# Side-chain replacements in a minibinder for a Mov34/MPN/PAD-1 family protein

The target is a Mov34/MPN/PAD-1 family protein from Lactobacillales.

Target sequence: MEEKLKKFVLPSRNNLIIHTNVLEVFSFYRQRSLTDSESGGFLLGYQNLTTNSIIIDDLSVPQKKDFKKPIRFIIRDSGHKKKIQQAQKGGSFFLGTWHTHPQDFVSPSFIDISDWKESIKKEKPAADFMVFVIVGRQEIGVWVGDNEQKKIMRIREKL

Starting binder sequence: SEEIHKMARDIIKKLKDAIKNSKKLNAKELEDIIKEQQDAHHEVNELREKNIYEDDQEKLDLDKEISDLLEELIDIYAKRKKEEEEKEKKHN

Predicted structure:
């Protein structure tokens, strides 16, 4: 399946844009059998100061020391932070996290929500929102969060 | 929320029953049960999504149990699938 860049509508009415190279990595890690482990990492990019669009142009990927199970992924390997440091040299910064689900269609579990709330408390994204992506077998779901509003919202693709 | 807890407990019961009776199930039957309960778990999560910041320790605990049971059943499935693949190799 050919992956094109994707646009989503933020609560601010600006676009969130996922670049093709990121979508290709999502497709590579998409779970296809019940025994495939979940994958995940950090989302990287920037917020354009003129358009206020959030651009996801890079990501970290599963590393050797990460916790990997068919229904759970936990970032543990220092390679993820090293990727953030390297990306910053090219102007891409921490924006949030991504992980895969074994289901065709996606919704965050109570565990996912707990993890996202913790990330919003502990981390500051380089954008107005922290971004969360779940990659399912047949769709990609996108949520954004803001600790000041204490709200996590699913955003919809712009067709 | 009363409906969501009931749905989650039903998933748990079905997963426990499948684990208990797993020796009587082939890989395809295990796969079907796992997919069915993953779909049910997704439905539970969809019903909850509108109240994402709602704190509910019972729902979190139920979700953790579902995840643990699914992992256990997936491990049983993986072993059963490997056993069936070894039998097919002996026929070839």
């Amino acid at each position: 399946m050919e992956e094109k860049l994707k646009k989503f509508v933020l609560p601010s009415r600006n676009n969130l844009i996922i670049h093709t190279n990121v979508l290709e990595v999502f497709s590579f890690y998409r779970q296809r059998s019940l025994t495939d482990s979940e994958s995940g990492g950090f989302l990287l990019g920037y917020q354009n100061l003129t358009t206020n669009s959030i651009i996801i142009d890079d990501l970290s990927v599963p590393q050797k020391k990460d916790f990997k199970k068919p229904i759970r992924f936990i970032i543990r390997d220092s390679g993820h932070k090293k990727k953030i440091q390297q990306a910053q040299k090219g102007g891409s910064f921490f924006l949030g996290t991504w992980h895969t689900h074994p289901q065709d269609f996606v919704s965050p579990s109570f565990i996912d929500i707990s993890d996202w709330k913790e990330s919003i408390k502990k981390e500051k994204p380089a954008a107005d929102f922290m971004v969360f992506v779940i990659v399912g077998r047949q769709e990609i779901g996108v949520w954004v969060g803001d600790n000041e509003q204490k709200k996590i919202m699913r955003i919809r693709e712009k067709l | 929320s009363e409906e969501i807890h009931k749905m989650a407990r039903d998933i748990i019961k079905k997963l426990k029953d499948a684990i208990k009776n797993s020796k009587k199930l082939n890989a395809k039957e295990l796969e079907d049960i796992i997919k069915e309960q993953q779909d049910a778990h997704h439905e539970v999560n969809e019903l909850r999504e509108k109240n994402i910041y709602e704190d509910d320790q019972e729902k979190l605990d139920l979700d953790k149990e579902i995840s643990d049971l699914l992992e256990e059943l997936i491990d049983i499935y993986a072993k059963r699938k490997k056993e069936e693949e070894e039998k097919e190799k002996k026929h070839n």

All structures here are computed predictions, and each outcome is calculated from the modelled interface rather than measured.

## Y53F/D68E

Binder loop residue Y53 lies against target K117, K150, K151 and I152, hydrogen-bonding to the K151 backbone. D68, in binder helix 3, grazes target I71.

The pair is predicted to be neutral, and the starting design remains the current lead. F53 keeps the packing without the K151 bond, while E68 finds no lasting partner. The ring may matter more than its hydroxyl.

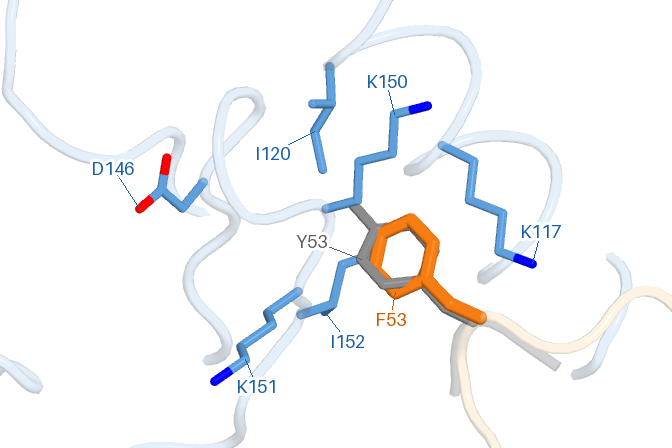
Y53F near target K117 and K150 to I152, with the old side chain gray, the new one orange and target residues blue. Dashes in these pictures mark polar contacts in a single prediction; only those that persist from model to model count as bonds in the text.

## E49F/E71R

E49, in binder helix 2, hydrogen-bonds to target S107 and W143. E71, in helix 3, touches target I71 and forms a salt bridge with target K69.

Together the replacements are predicted to be deleterious and are dropped. The binder cannot be placed reliably, so no new contacts explain the result. Lost hydrogen bonds and repulsion from K69 are both plausible.

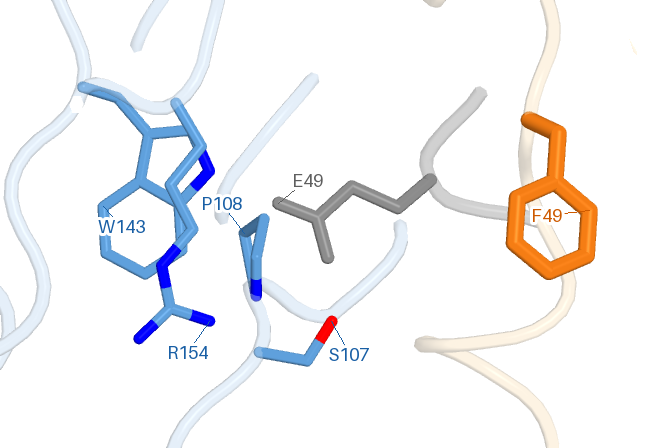
E49F, overlaid on the earlier design's pose, near target S107, P108, W143 and R154.

## S67M

S67, in binder helix 3, only brushes target I71 and I111.

Methionine here is predicted to be neutral and is not kept. It rests against both isoleucines, but binder R48 loses its hydrogen bond to the target P108 backbone. The gain and loss may cancel.

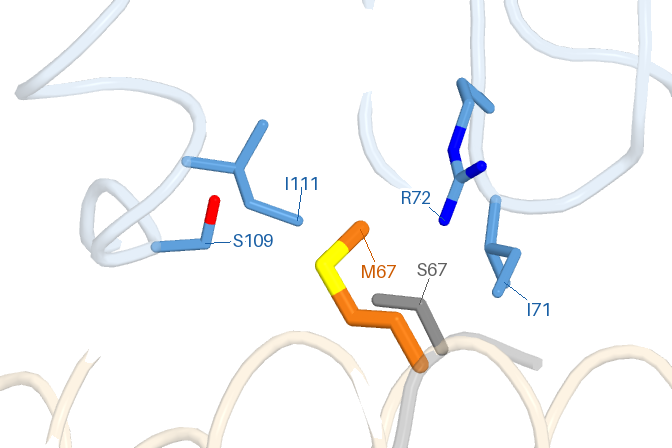
S67M beside target I71, R72, S109 and I111.

## E49V/D68W

This design replaces binder E49, the partner of target S107 and W143, along with binder D68 at the edge of target I71.

The predicted effect is neutral, leaving the current lead unchanged. Neither new side chain touches the target consistently. Binder D56 gains contact with target F110, though it is unclear whether that offsets the missing hydrogen bonds.

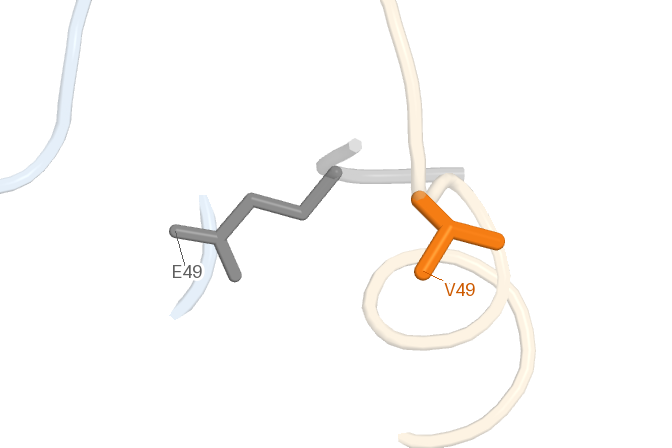
E49V, with the old binder overlaid on the new pose and no target residue close enough to draw.

## R48V

R48, in binder helix 2, lies against target F110 and hydrogen-bonds to the backbone of target P108.

Valine is predicted to be strongly beneficial, and this design becomes the current lead. V48 gives up the hydrogen bond but still meets F110. Nearby, binder N45 gains contact with target S107, binder E49 with target P108, and the binder I52 backbone bonds to target K117. A compact nonpolar group probably suits the phenyl ring and lets its neighbors settle against the target.

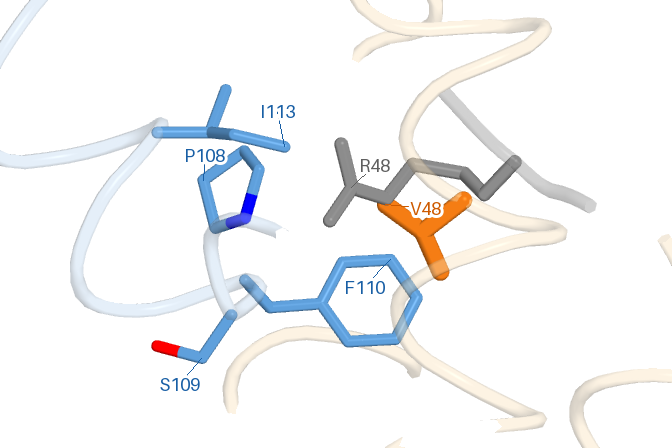
R48V among target P108, S109, F110 and I113.

## D63F

In binder helix 3, D63 hydrogen-bonds to target S109 and to the backbone of F110 and I111, where a target helix begins.

A strongly deleterious effect is predicted, so aspartate stays. F63 touches F110 but makes none of those bonds. The first turn of a helix exposes backbone NH groups, and the carboxylate likely caps them in a way a phenyl ring cannot.

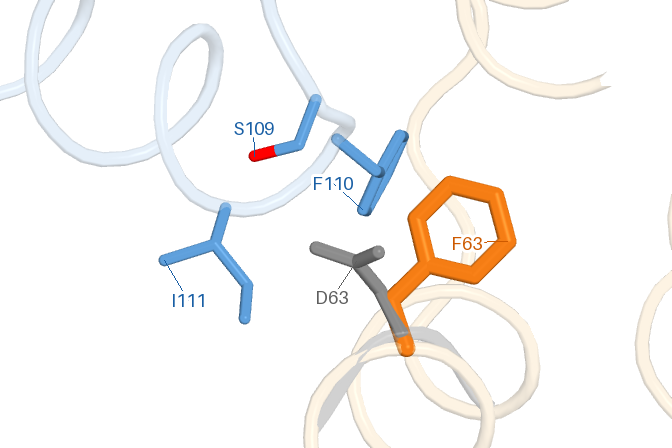
D63F next to target S109, F110 and I111.

## I34K

Binder I34, in helix 2, makes a nonpolar contact with L34 in a target loop.

Lysine is predicted to be strongly deleterious and is discarded. No dependable binding arrangement emerges, so the cause is uncertain. A charged side chain may be a poor substitute for hydrophobic cover over the target leucine.

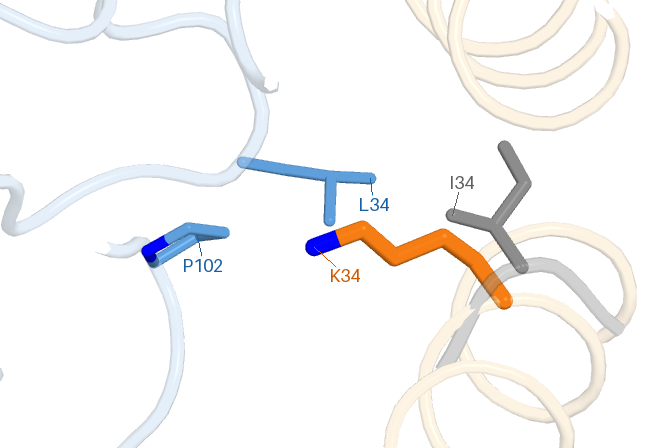
I34K near target L34 and P102.

## E49Y

In the current lead, binder E49 hydrogen-bonds to target S107 and W143 and sits against P108 and W143.

This replacement is predicted to be strongly deleterious and is not carried forward. Y49 preserves the packing and bonds to the target R154 backbone, but the original hydrogen bonds vanish, as does the salt bridge from binder D55 to target K117. The bulky ring apparently cannot reproduce the carboxylate's polar fit.

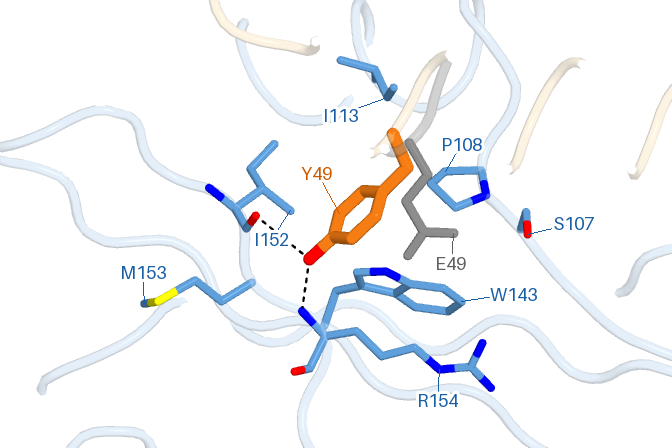
E49Y with target S107, P108, W143 and R154.

## E49I

Isoleucine, branched and nonpolar, takes the place of binder E49 opposite target S107, P108 and W143.

The prediction is again strongly deleterious, and E49 is retained. I49 touches only P108, and binder N45 and I74 lose contact with target S107 and I71, respectively. Missing polar bonds may contribute, yet the similar valine is tolerated alongside R48 and W68, so their importance seems to depend on the surrounding sequence.

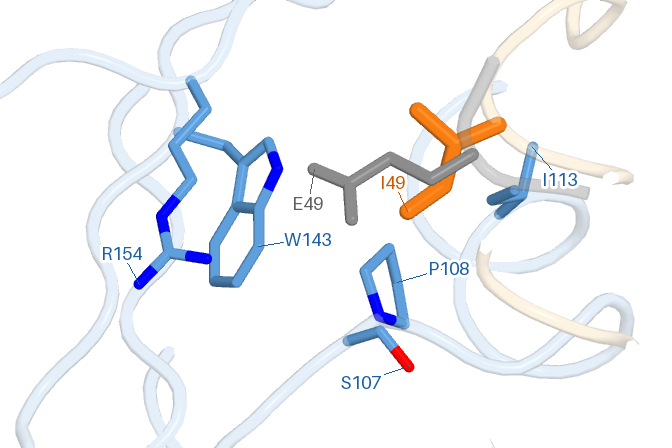
E49I facing target S107, P108, I113 and W143.

## V44A/Y53F

V44, in binder helix 2, has no persistent target contact. Binder Y53 now lies along target K150, K151 and I152 and hydrogen-bonds to their backbone.

The combination is predicted to be neutral, so the current lead stands. F53 loses those bonds but stays against K151 and I152, and its backbone bonds to target K117. Other contacts shift in both directions. Once more the hydroxyl appears dispensable, although Y53F is not tested alone.

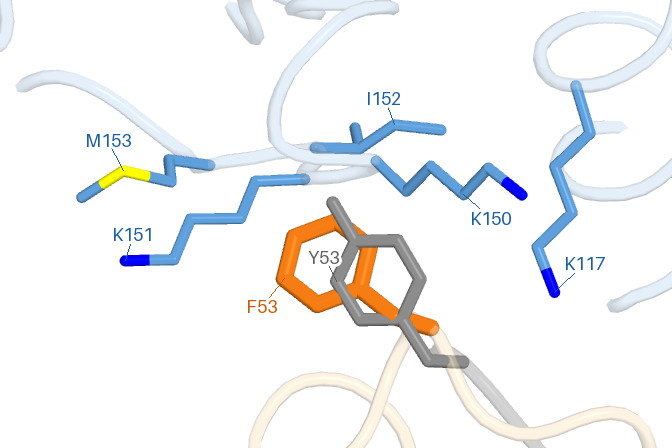
Y53F alongside target K117 and K150 to M153.

## I34V/E71K

Binder I34 meets target L34, while binder E71 lies against target K69 and I71.

These replacements are predicted to be deleterious, and neither is adopted. V34 still reaches L34. K71 touches target K69 and P70, but both it and binder I74 lose contact with target I71. Positive charge beside K69 or a smaller hydrophobic group at position 34 could be responsible, despite a new salt bridge from binder D68 to K69.

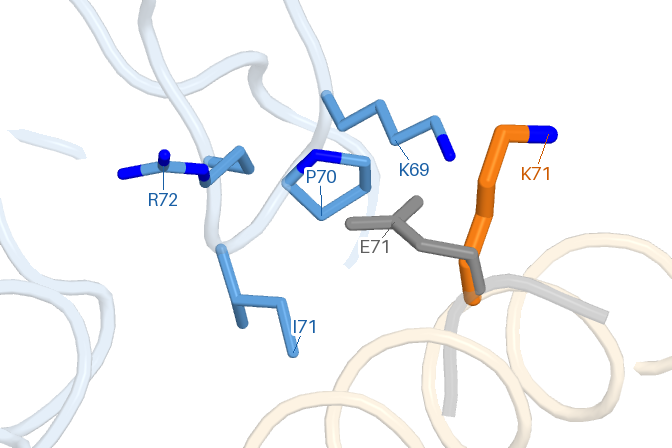
E71K near target K69, P70, I71 and R72.

## E49L

Leucine is close in size to binder E49 but lacks the carboxylate that bonds to target S107 and W143.

It is predicted to be strongly deleterious, and the current lead is unchanged. L49 contacts target P108 and I113 without hydrogen bonds, and binder N45 and I74 lose the same contacts as with E49I. In the V48 background, nonpolar packing seems unable to stand in for glutamate's interactions.

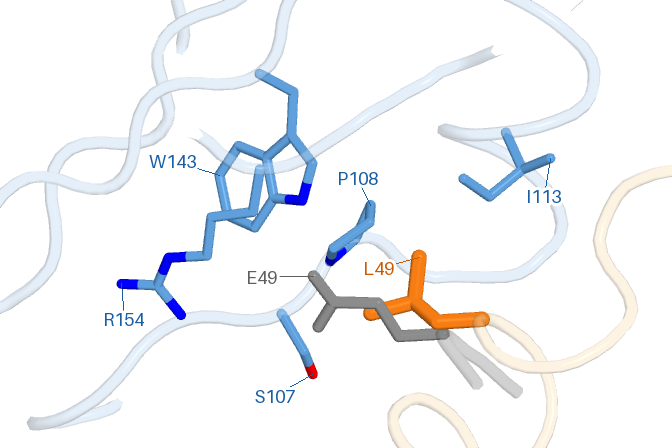
E49L among target S107, P108, I113 and W143.

## L70K

L70, in binder helix 3, rests on the target strand residue I71.

The design is predicted to be strongly deleterious, so leucine remains. K70 still touches I71, but binder N45 loses its packing with target S107, E49 its hydrogen bond to S107, and K35 its contact with target L34, while other contacts form. Placing a charge against a hydrophobic side chain is probably costly and may shift the binder.

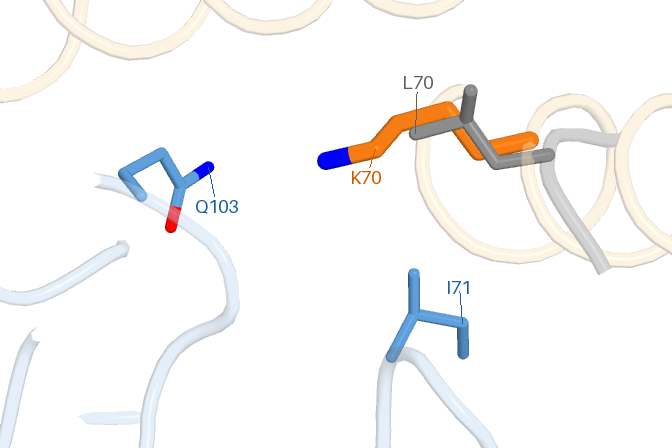
L70K with target I71 and Q103.

## H42Q/K59G

H42, in binder helix 2, hydrogen-bonds to the target F105 backbone and touches V106. K59, in binder helix 3, leans on target F110.

The pair is predicted to be beneficial, and both replacements join the current lead. Q42 keeps the F105 bond and adds one to target S107. G59 scarcely reaches F110, which binder D56 now contacts. Binder E49 also gains a salt bridge with target R154, and the binder Q38 backbone bonds to target Q103. The flexible amide may fit the loop better, or removing lysine may make room around F110; their contributions cannot be separated.

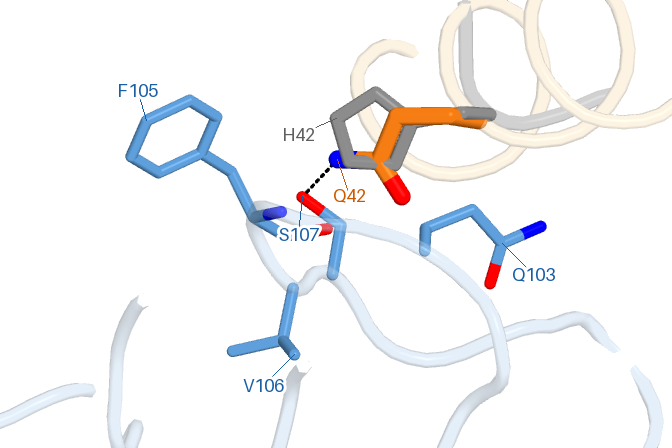
H42Q beside target Q103, F105, V106 and S107.

## E71N

In the current lead, binder E71 forms a salt bridge with target K69 but no longer touches target I71.

Asparagine is predicted to be beneficial and is carried forward. N71 contacts both residues and hydrogen-bonds to the I71 backbone. Binder S67 also bonds to that backbone, and binder I74 regains contact with I71. A short, uncharged amide likely allows a closer fit to the strand, outweighing the lost salt bridge.

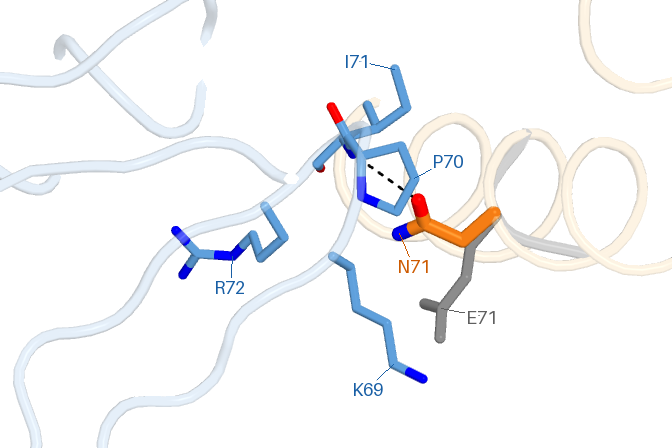
E71N against target K69, P70, I71 and R72.

## E31D/K35R

E31 and K35, both in binder helix 2, touch target L34. Each replacement preserves charge while altering reach.

The predicted result is neutral, and the pair is set aside. D31 and R35 both maintain the L34 contact, with R35 also close to the positively charged target R137. These positions seem tolerant of conservative changes.

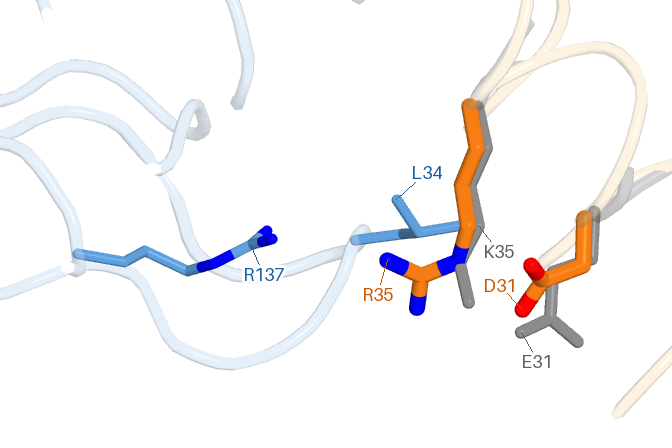
K35R and E31D near target L34 and R137.

## N71V

Binder N71 lies against target K69 and I71 and bonds to the I71 backbone. Valine is similar in size but has no polar side-chain group.

A deleterious effect is predicted, so the current lead keeps N71. V71 touches only K69, and binder S67 and I74 also lose their interactions with target I71. This reverses the gains of E71N, suggesting that the amide matters beyond its small size.

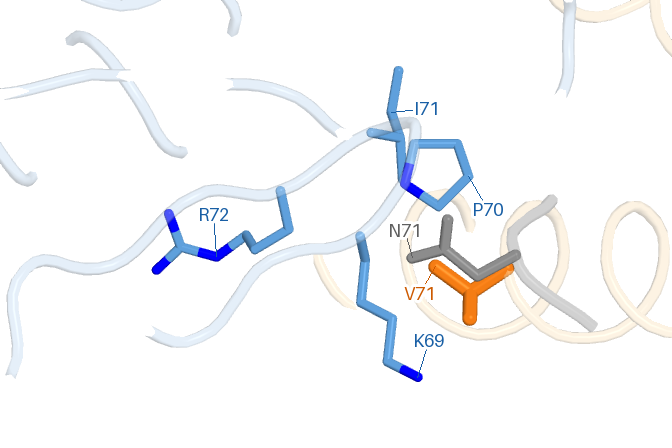
N71V next to target K69, P70, I71 and R72.

## V48G

Binder V48 sits against target F110, and glycine removes its side chain altogether.

The replacement is predicted to be neutral, and V48 is retained. G48 only skims target F110 and I113, while binder Q38 loses its bond to target Q103 and binder E49 its salt bridge with target R154. This tolerance suggests that R48V helps more by removing arginine than by adding valine's packing.

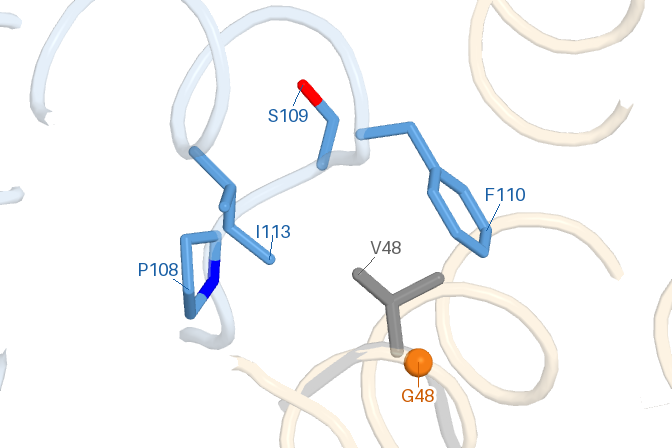
V48G with target P108, S109, F110 and I113.

## The final design and what the target favors

The best design overall is H42Q/R48V/K59G/E71N. It is predicted to be far better than the starting binder, and its interface is modelled with confidence.

Final binder sequence: SEEIHKMARDIIKKLKDAIKNSKKLNAKELEDIIKEQQDAHQEVNELVEKNIYEDDQEGLDLDKEISDLLNELIDIYAKRKKEEEEKEKKHN

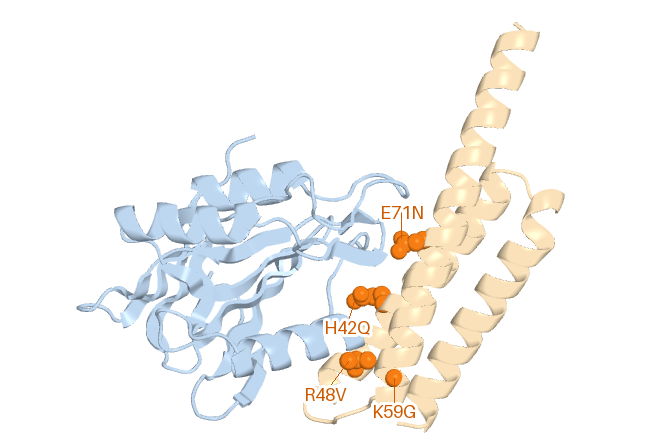
The final complex, with the target pale blue, the binder pale orange and side chains that differ from the start as orange spheres.

The predictions favor well-placed polar groups along target F105 to I111. Binder D63 appears to cap the target helix, and E49 engages target S107, W143 and R154. Phenylalanine at 63 is strongly disfavored, as are tyrosine, isoleucine and leucine at 49 once V48 is present. Binder Q42 adds to this polar network, though its benefit is seen only together with G59.

Around target F110, the predictions favor a small residue at binder position 48: valine does much better than arginine, and glycine about as well as valine. Binder L60 supplies nonpolar contact with F110 and I111. In the binder loop, either tyrosine or phenylalanine appears acceptable at 53, while I52 and D55 engage target K117.

At the target strand containing K69 and I71, the preferred residue at binder position 71 is asparagine, which can bond to the backbone. Glutamate and valine fare less well, as do the paired designs carrying lysine or arginine there. Finally, the predictions favor hydrophobic side chains at binder positions 34 and 70, facing target L34 and I71, and strongly disfavor lysine at either.